# A nanobody against the quinol monooxygenase YgiN

The site on the bacterial quinol monooxygenase YgiN posed a problem of mixed chemistry. Its helices and strands presented leucine, valine, isoleucine and methionine among acidic side chains, so a binder had to cover nonpolar surface without stranding the neighboring charges away from water. All structures and effects on binding described here were computed, and none of the designs was made or measured.

Target sequence: MVKLAILAKLEAKPGKENELAELLINALPLVQQELGTVSWYALKLGPTTFGIFDTFESEESRQTHLSGKLVAALMSAADDLFEPEPSIELAEIIAFK

Starting nanobody (VHH): QVQLQESGGGLVQAGGSLRLSCAVSGSNLFIPIMGWYRQAPGKQREFVASILRDGDTNYRDSVKGRFTISRDNAKNTVYLQMNSLKPEDTAVYYCNALIEDLDGGEPAIFYWGQGTQVTVSS

The two are predicted to dock like this:
Amino acid sequence: MVKLAILAKLEAKPGKENELAELLINALPLVQQELGTVSWYALKLGPTTFGIFDTFESEESRQTHLSGKLVAALMSAADDLFEPEPSIELAEIIAFK
Amino acid sequence: QVQLQESGGGLVQAGGSLRLSCAVSGSNLFIPIMGWYRQAPGKQREFVASILRDGDTNYRDSVKGRFTISRDNAKNTVYLQMNSLKPEDTAVYYCNALIEDLDGGEPAIFYWGQGTQVTVSS
């Protein structure tokens, strides 16, 4: 039963929209290795705006995700692909299906 | 209040070595990833290396085999051992970390240090 989430938003640098989308698509195998990440969605929210929404059953599982290979890949790509200061919101899930 | 403090920069001749350190101050922190970036005059800031809490590392190709990142989780400190330095490594080096303050209920955010100058002379 999922209880916790992360909602992140990434703003692509001009002309890097497709590369950022590809990074997120290609990140799926990295996240699939994370048993505690119950759901993971890479989102296109607008022409230059992307999101990541993911869900967890515990704080430990969420912390493991934040310490995972996806976050390392984003850190290494940040200066090239998206604007600084991505928003990363830690959330409690109050309803789900 | 979370602060990042870099040290260890300086002037060194090509082929030399430097060790950078960055200490994170604050209590009750979760720090999933730490790393180093650099910026040379007139250039875009670029990634150098990162290290996950479990010790897994990632490096920019141009520094692989010359630079080693490590971290001491008990001290909340990240290090960058820089060997075989080249003039092209001349830059301001910035410490960076994703940090969640477990007391505050605040979002996890990236913090940056003030930077430390590394100058490699030929």

Numbering runs sequentially along each chain, not by an antibody scheme. Substitutions were always in the binder, and each variant was built from and compared with the parent sequence, meaning the best design up to that point.

## CDR1 and the helical face

The first variant changed F to Q at position 30 and N to V at position 96, and was predicted to diminish binding sharply. In the parent, F30 of CDR1 had rested against target Q63 and L66, and N96 of CDR3 against target M75. The variant could not be placed reliably on the target. Losing an aromatic ring beside a leucine was a plausible cause, though the two effects could not be separated.

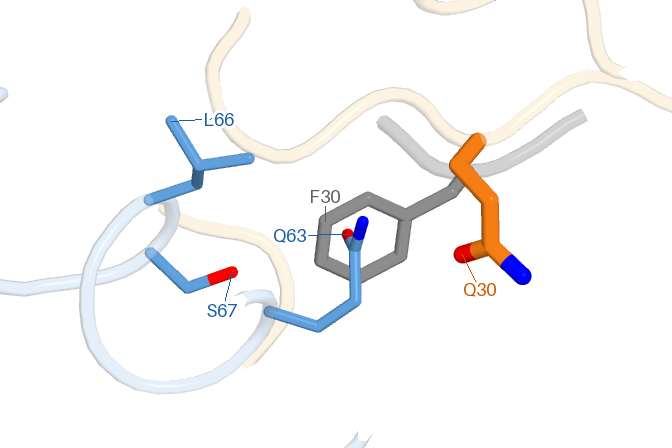
F to Q at position 30 near target Q63, L66 and S67, with the old side chain gray, the new one orange and target residues blue. Dashes in these pictures mark polar contacts in a single prediction; the text follows the consensus of the predictions, so the two can differ.

With P to R at position 32 and I to W at position 33, the nanobody was expected to be a much weaker binder. P32 had lain against target L66 and S67, and I33 against V71, A72 and M75. Both replacements were bulkier, and arginine also gave up proline's constraint on the backbone. No dependable arrangement of the complex emerged to show which mattered.

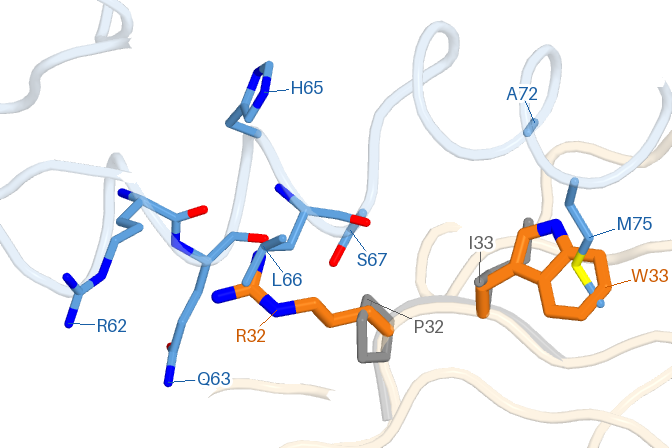
P to R at position 32 and I to W at position 33, laid onto the earlier pose near target L66, S67, A72 and M75.

Changing P to T at position 32 and F to L at position 110 made binding far less likely, by the model. The proline beside target L66 and S67 was lost along with the CDR3 ring that touched target P86, and the binding mode became uncertain. Aromatic rings often sit well against proline, which leucine may have been unable to imitate.

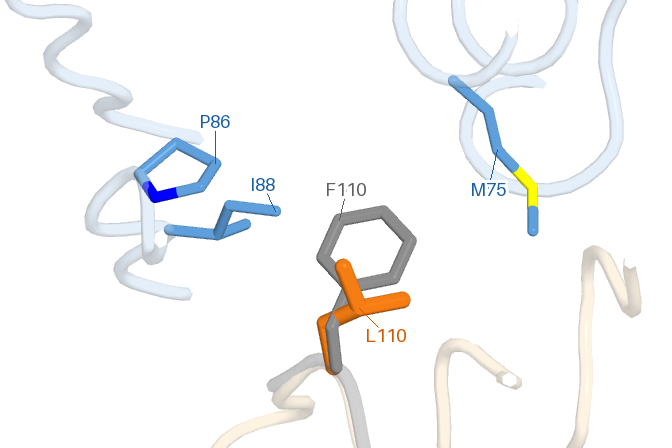
F to L at position 110, laid onto the earlier pose near target M75, P86 and I88.

The next variant combined I to W at position 33 with E to V at position 106, and predicted binding was improved. W33 kept the contacts with target V71 and M75 but not A72. V106 grazed target L90, where the glutamate had found no steady partner. Binder Y37 and N96 lost side-chain packing against M75, while F110 gained contact with target M75 and E85, and W112 formed a hydrogen bond to E85.

Both substitutions entered the parent sequence. A broad ring over methionine and one less acid near an acidic surface could each have helped. Since tryptophan was tolerated here, the earlier failure pointed toward R32.

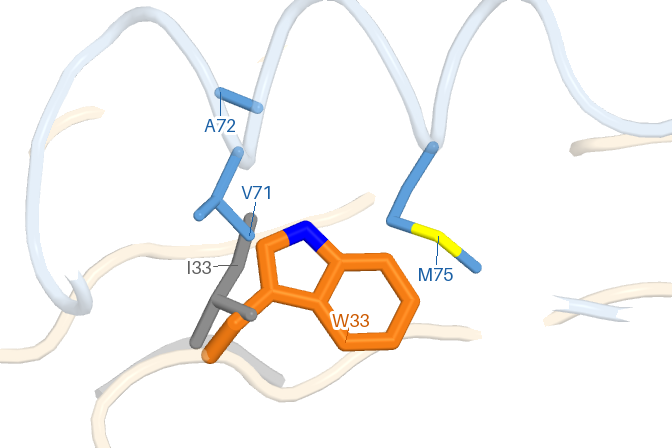
I to W at position 33 beside target V71, A72 and M75.

## The strand and loop contacts of CDR2 and CDR3

Substituting E to F at position 100 and F to H at position 110 was expected to reduce affinity greatly. Binder E100 had touched target L90 while lying near the like charge of E59, and F100 reached L66, I88 and L90. However, F110 had spanned target M75, E85, P86 and I88, and H110 retained only E85. Binder W33 also slid from target V71 to A72. The lost nonpolar cover at position 110 may have outweighed any gain at 100.

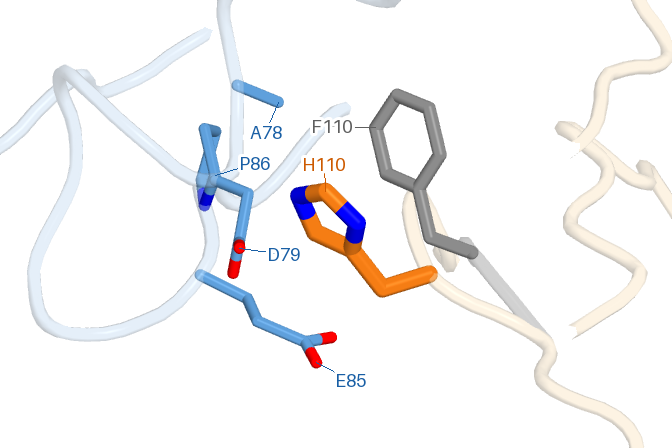
F to H at position 110, with the old binder laid onto the new pose near target D79, E85 and P86.

A large drop in predicted binding followed L to N at position 52 and N to Y at position 58. L52 of CDR2 had covered target S67, G68 and A72, whereas asparagine met only S67, hydrogen bonding to its backbone. Y58 leaned on A72, which N58 had only brushed, and contact with target L90 passed from binder E100 to P107. The new polar bond apparently did not make up for the leucine's fit.

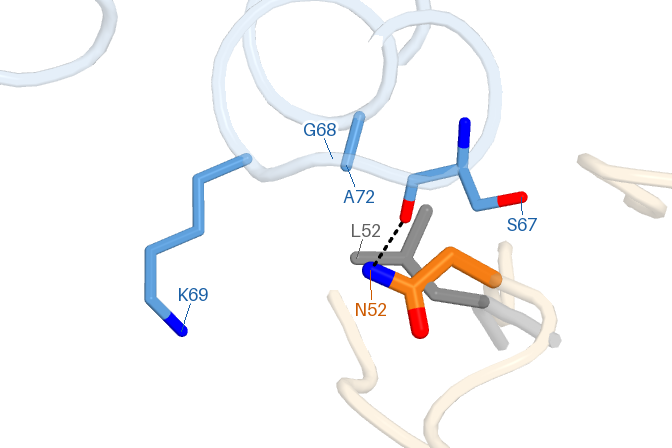
L to N at position 52 beside target S67, G68, K69 and A72.

## The surface around target L66, S67 and E85

The variant with P to L at position 32 and V to Y at position 106 was much less likely to bind, by the model, and had no well-defined position on the target. V106 had made only a glancing contact with target L90. Leucine kept position 32 nonpolar beside target L66 and S67, which suggested that hydrophobicity alone could not replace proline, although the tyrosine might also have interfered.

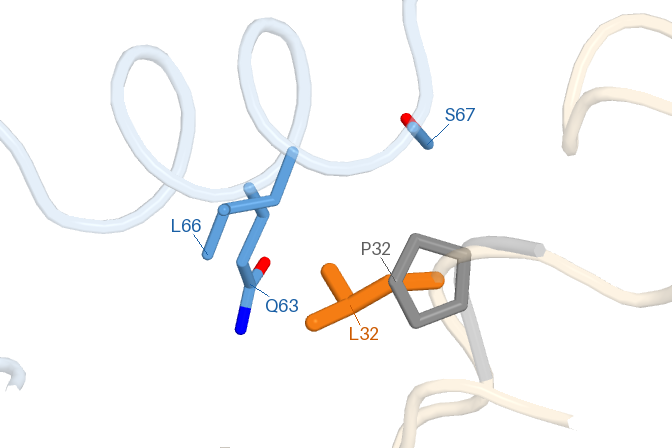
P to L at position 32 near target Q63, L66 and S67.

Pairing P to Y at position 32 with W to I at position 33 was predicted to diminish binding severely. Again the model could not settle on a complex. Isoleucine had already sat against target V71 and M75 in the starting design, so its return seemed an unlikely cause of the collapse. Suspicion fell on the large tyrosine in proline's place beside L66 and S67.

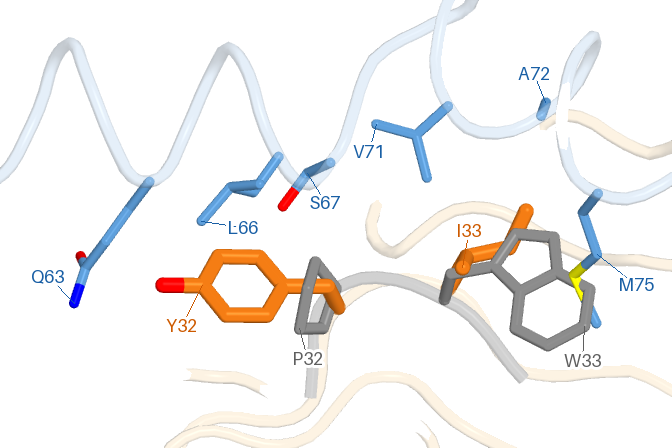
P to Y at position 32 and W to I at position 33 near target L66, S67, V71 and M75.

After R to K at position 53 and F to R at position 110, the design was expected to be a far weaker binder. Lysine skimmed target S67 just as arginine had. R110 formed a salt bridge with target E85 and still touched M75, but gave up P86 and I88. Binder W33 moved from target V71 to A72, and L52 lost G68. Charge pairing thus seemed a poor trade for a ring on this nonpolar patch.

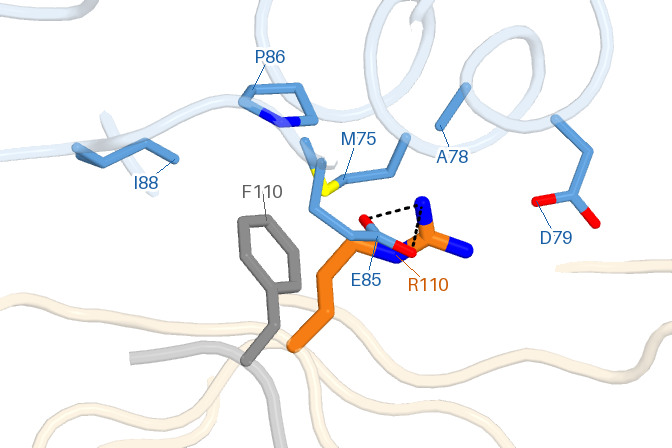
F to R at position 110 among target M75, E85, P86 and I88.

Predicted binding was heavily reduced by F to H at position 30 together with P to D at position 32. The parent residues had jointly covered target L66, along with Q63 and S67, and the variant yielded no trustworthy binding mode. Two polar replacements would be expected to shield a leucine poorly, and aspartate could also have loosened the loop.

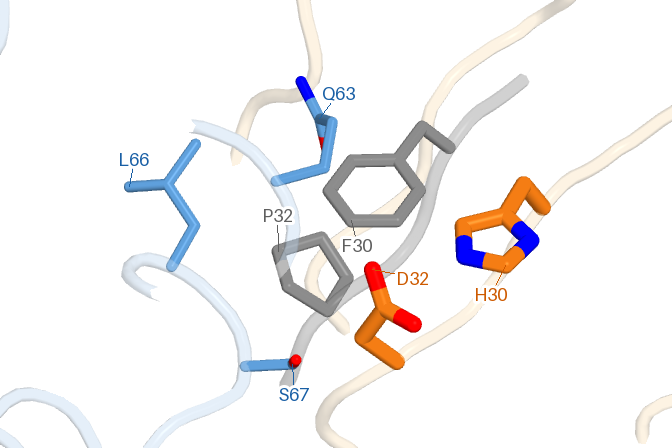
F to H at position 30 and P to D at position 32 near target Q63, L66 and S67.

## Target E59, L90 and the CDR2 contact

Introducing R to L at position 53 and E to V at position 100 was predicted to boost binding. L53, like the arginine, made only slight contact with target S67. V100 kept the contact with target L90 without putting a negative charge near E59, and binder A108 now lay against target I88 with a backbone-to-backbone hydrogen bond. Relief of charge repulsion was a reasonable explanation, though it was not isolated. Both substitutions were carried forward.

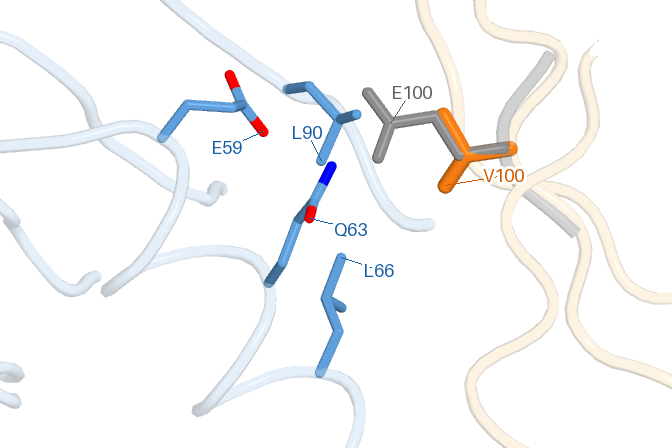
E to V at position 100 near target E59, Q63, L66 and L90.

A variant carrying L to M at position 52 and N to Q at position 96 was expected to reduce affinity steeply. Methionine kept leucine's contacts with target S67, G68 and A72 and added V71. Q96 hydrogen bonded to target E85, whereas N96 had only grazed M75. The contacts did not explain the loss.

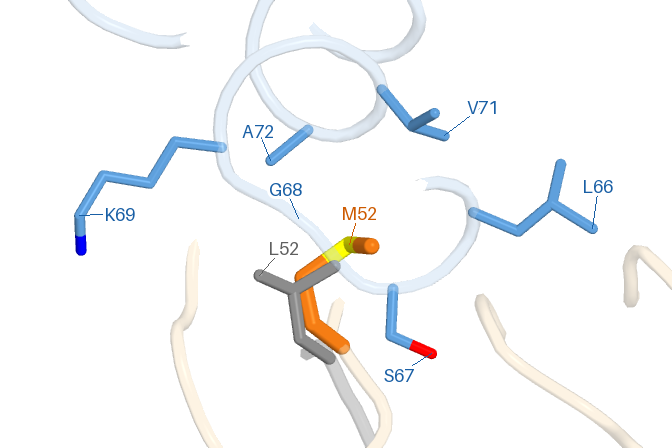
L to M at position 52 beside target S67, G68, V71 and A72.

Binding became far less likely, by the model, with P to S at position 32 and L to Y at position 52. Both parent residues had touched target S67, and the variant could not be positioned with any certainty. Serine may have made CDR1 too flexible, or tyrosine may have been too large to lie over target G68 and A72.

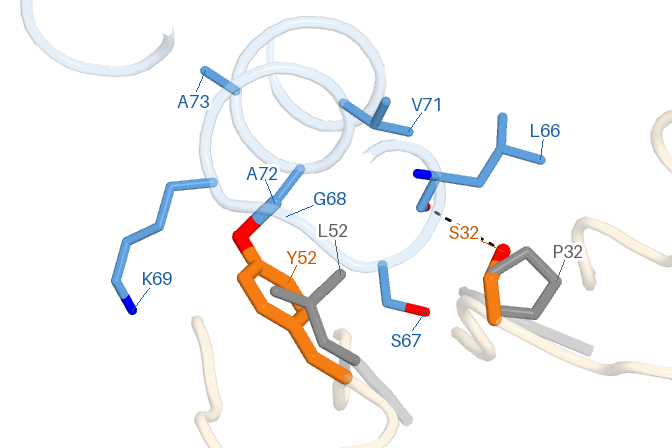
P to S at position 32 and L to Y at position 52 near target L66, S67, G68 and A72.

## CDR3 along the target strand

The substitutions G to L at position 105 and P to A at position 107 were expected to give a stronger binder. Glycine had made no lasting contact, while L105 rested against target E59, presumably along the nonpolar part of that side chain. P107 had pressed against target E89, and alanine only skimmed I88, E89 and L90. Added contact or a loop freer to follow the strand could have accounted for the gain. This variant became the parent sequence.

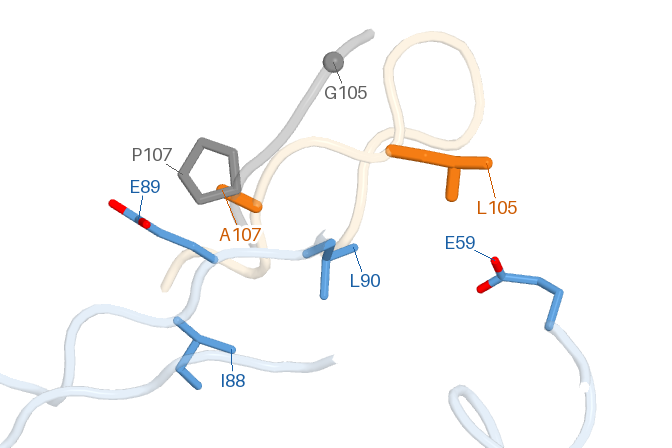
G to L at position 105 and P to A at position 107 along target E59, I88, E89 and L90.

Next came L to R at position 98 and F to I at position 110, for which predicted binding was greatly reduced. Both parent residues had touched target I88, with F110 also covering M75, E85 and P86. No reliable complex was obtained. A charge beside isoleucine and the loss of the flat ring were both plausible causes.

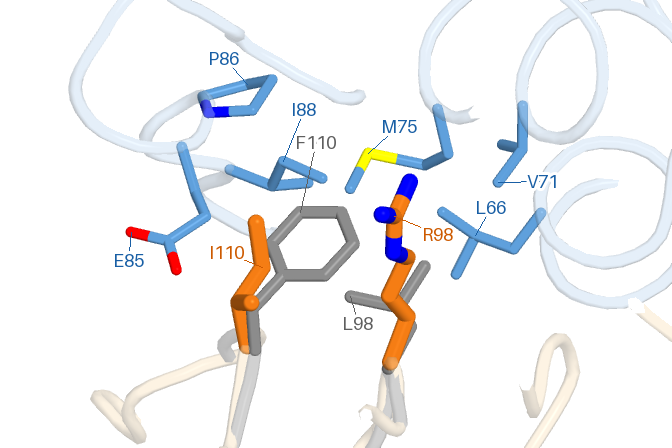
L to R at position 98 and F to I at position 110, laid onto the earlier pose near target M75, P86 and I88.

Combining A to G at position 107 with A to Y at position 108 was predicted to diminish binding. G107 made a backbone hydrogen bond with target L90. Y108 touched and hydrogen bonded to target E89, but lost alanine's contact and backbone bond with I88. In the framework, binder R60 gained a salt bridge to target D79, while Y37 lost D79 and its bond to the M75 backbone. The binder seemed to have shifted at a net cost.

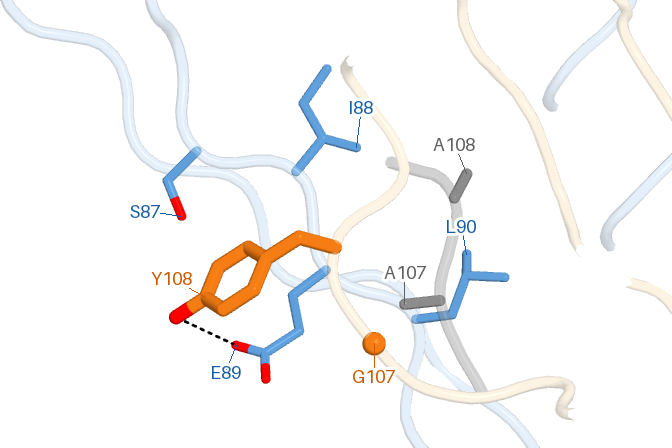
A to G at position 107 and A to Y at position 108, with the old binder laid onto the new pose along target I88, E89 and L90.

With V to T at position 106 and A to L at position 107, predicted binding was essentially unchanged, and the parent was kept. By this stage V106 made a backbone hydrogen bond with target L90, and threonine, similar in shape, preserved it. L107 lay against target E89, which alanine had only brushed. The backbone pairing may have mattered more here than these side chains.

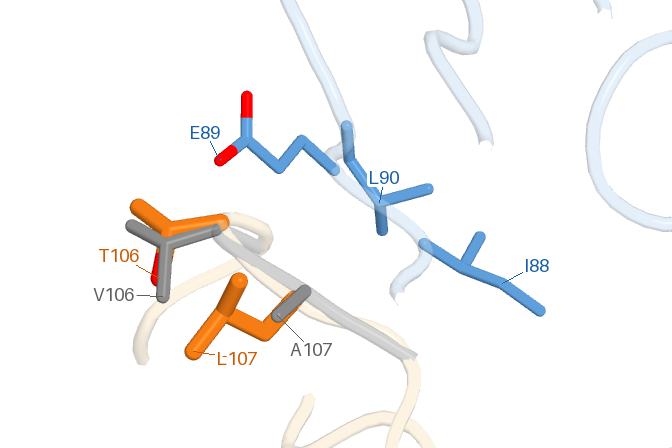
V to T at position 106 and A to L at position 107 beside target I88, E89 and L90.

Changing L to H at position 52 and L to Y at position 105 was expected to yield a much weaker binder. H52 kept leucine's contacts and added hydrogen bonds to the backbone of target L66 and S67. Y105 hydrogen bonded to target E59 and also reached R62 and L90. Yet binder W33 lost target V71, and Y37 and Q44 lost their bonds to the backbone of M75 and D79. The local gains may have pulled the binder away from these distant contacts.

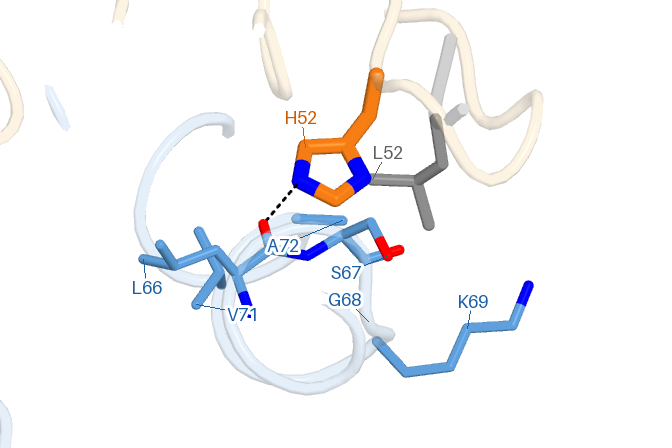
L to H at position 52 beside target L66, S67, G68 and A72.

## What the site favored

The best design carried W33, L53, V100, L105, V106 and A107. It was expected to be a far stronger binder than the starting nanobody, and its interface was modelled with confidence.

Final sequence: QVQLQESGGGLVQAGGSLRLSCAVSGSNLFIPWMGWYRQAPGKQREFVASILLDGDTNYRDSVKGRFTISRDNAKNTVYLQMNSLKPEDTAVYYCNALIVDLDGLVAAIFYWGQGTQVTVSS

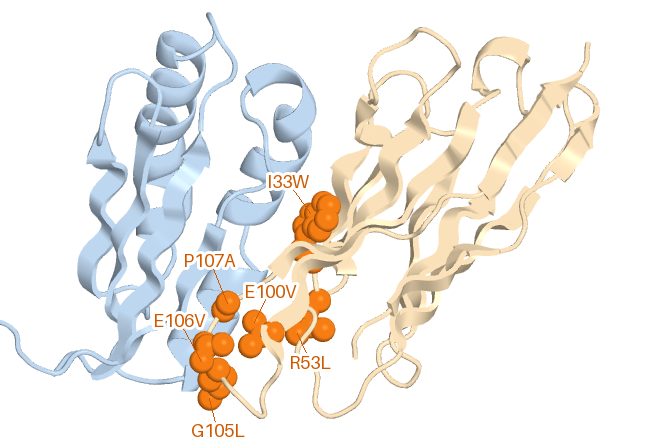
The whole final complex, with the target pale blue, the binder pale orange and side chains that differ from the start as orange spheres.

Because substitutions came in pairs, the preferences at single positions remained inferences. On the helical face, the predictions favored binder F30 and P32 over target L66, W33 over V71 and M75, and L52 over S67, G68 and A72. Every variant that replaced F30, P32 or L52 fared much worse, as did every one that replaced F110, whose ring covered target M75, P86 and I88.

Along the strand, the predictions favored aliphatic side chains at binder positions 98, 100 and 105, facing target I88, L90 and E59. They also favored backbone pairing from position 106 to L90 and from a small residue at 108 to I88, while positions 106 and 107 allowed some side-chain variation. Polar contacts completed the interface: binder R45 and D56 formed salt bridges with target D79 and K69, Y37 and Q44 bonded to the backbone of M75 and D79, and W112 bonded to E85.

The predictions argued against placing an acid near target E59, replacing the CDR1 proline, or giving up a well-fitted nonpolar contact for a new hydrogen bond or salt bridge.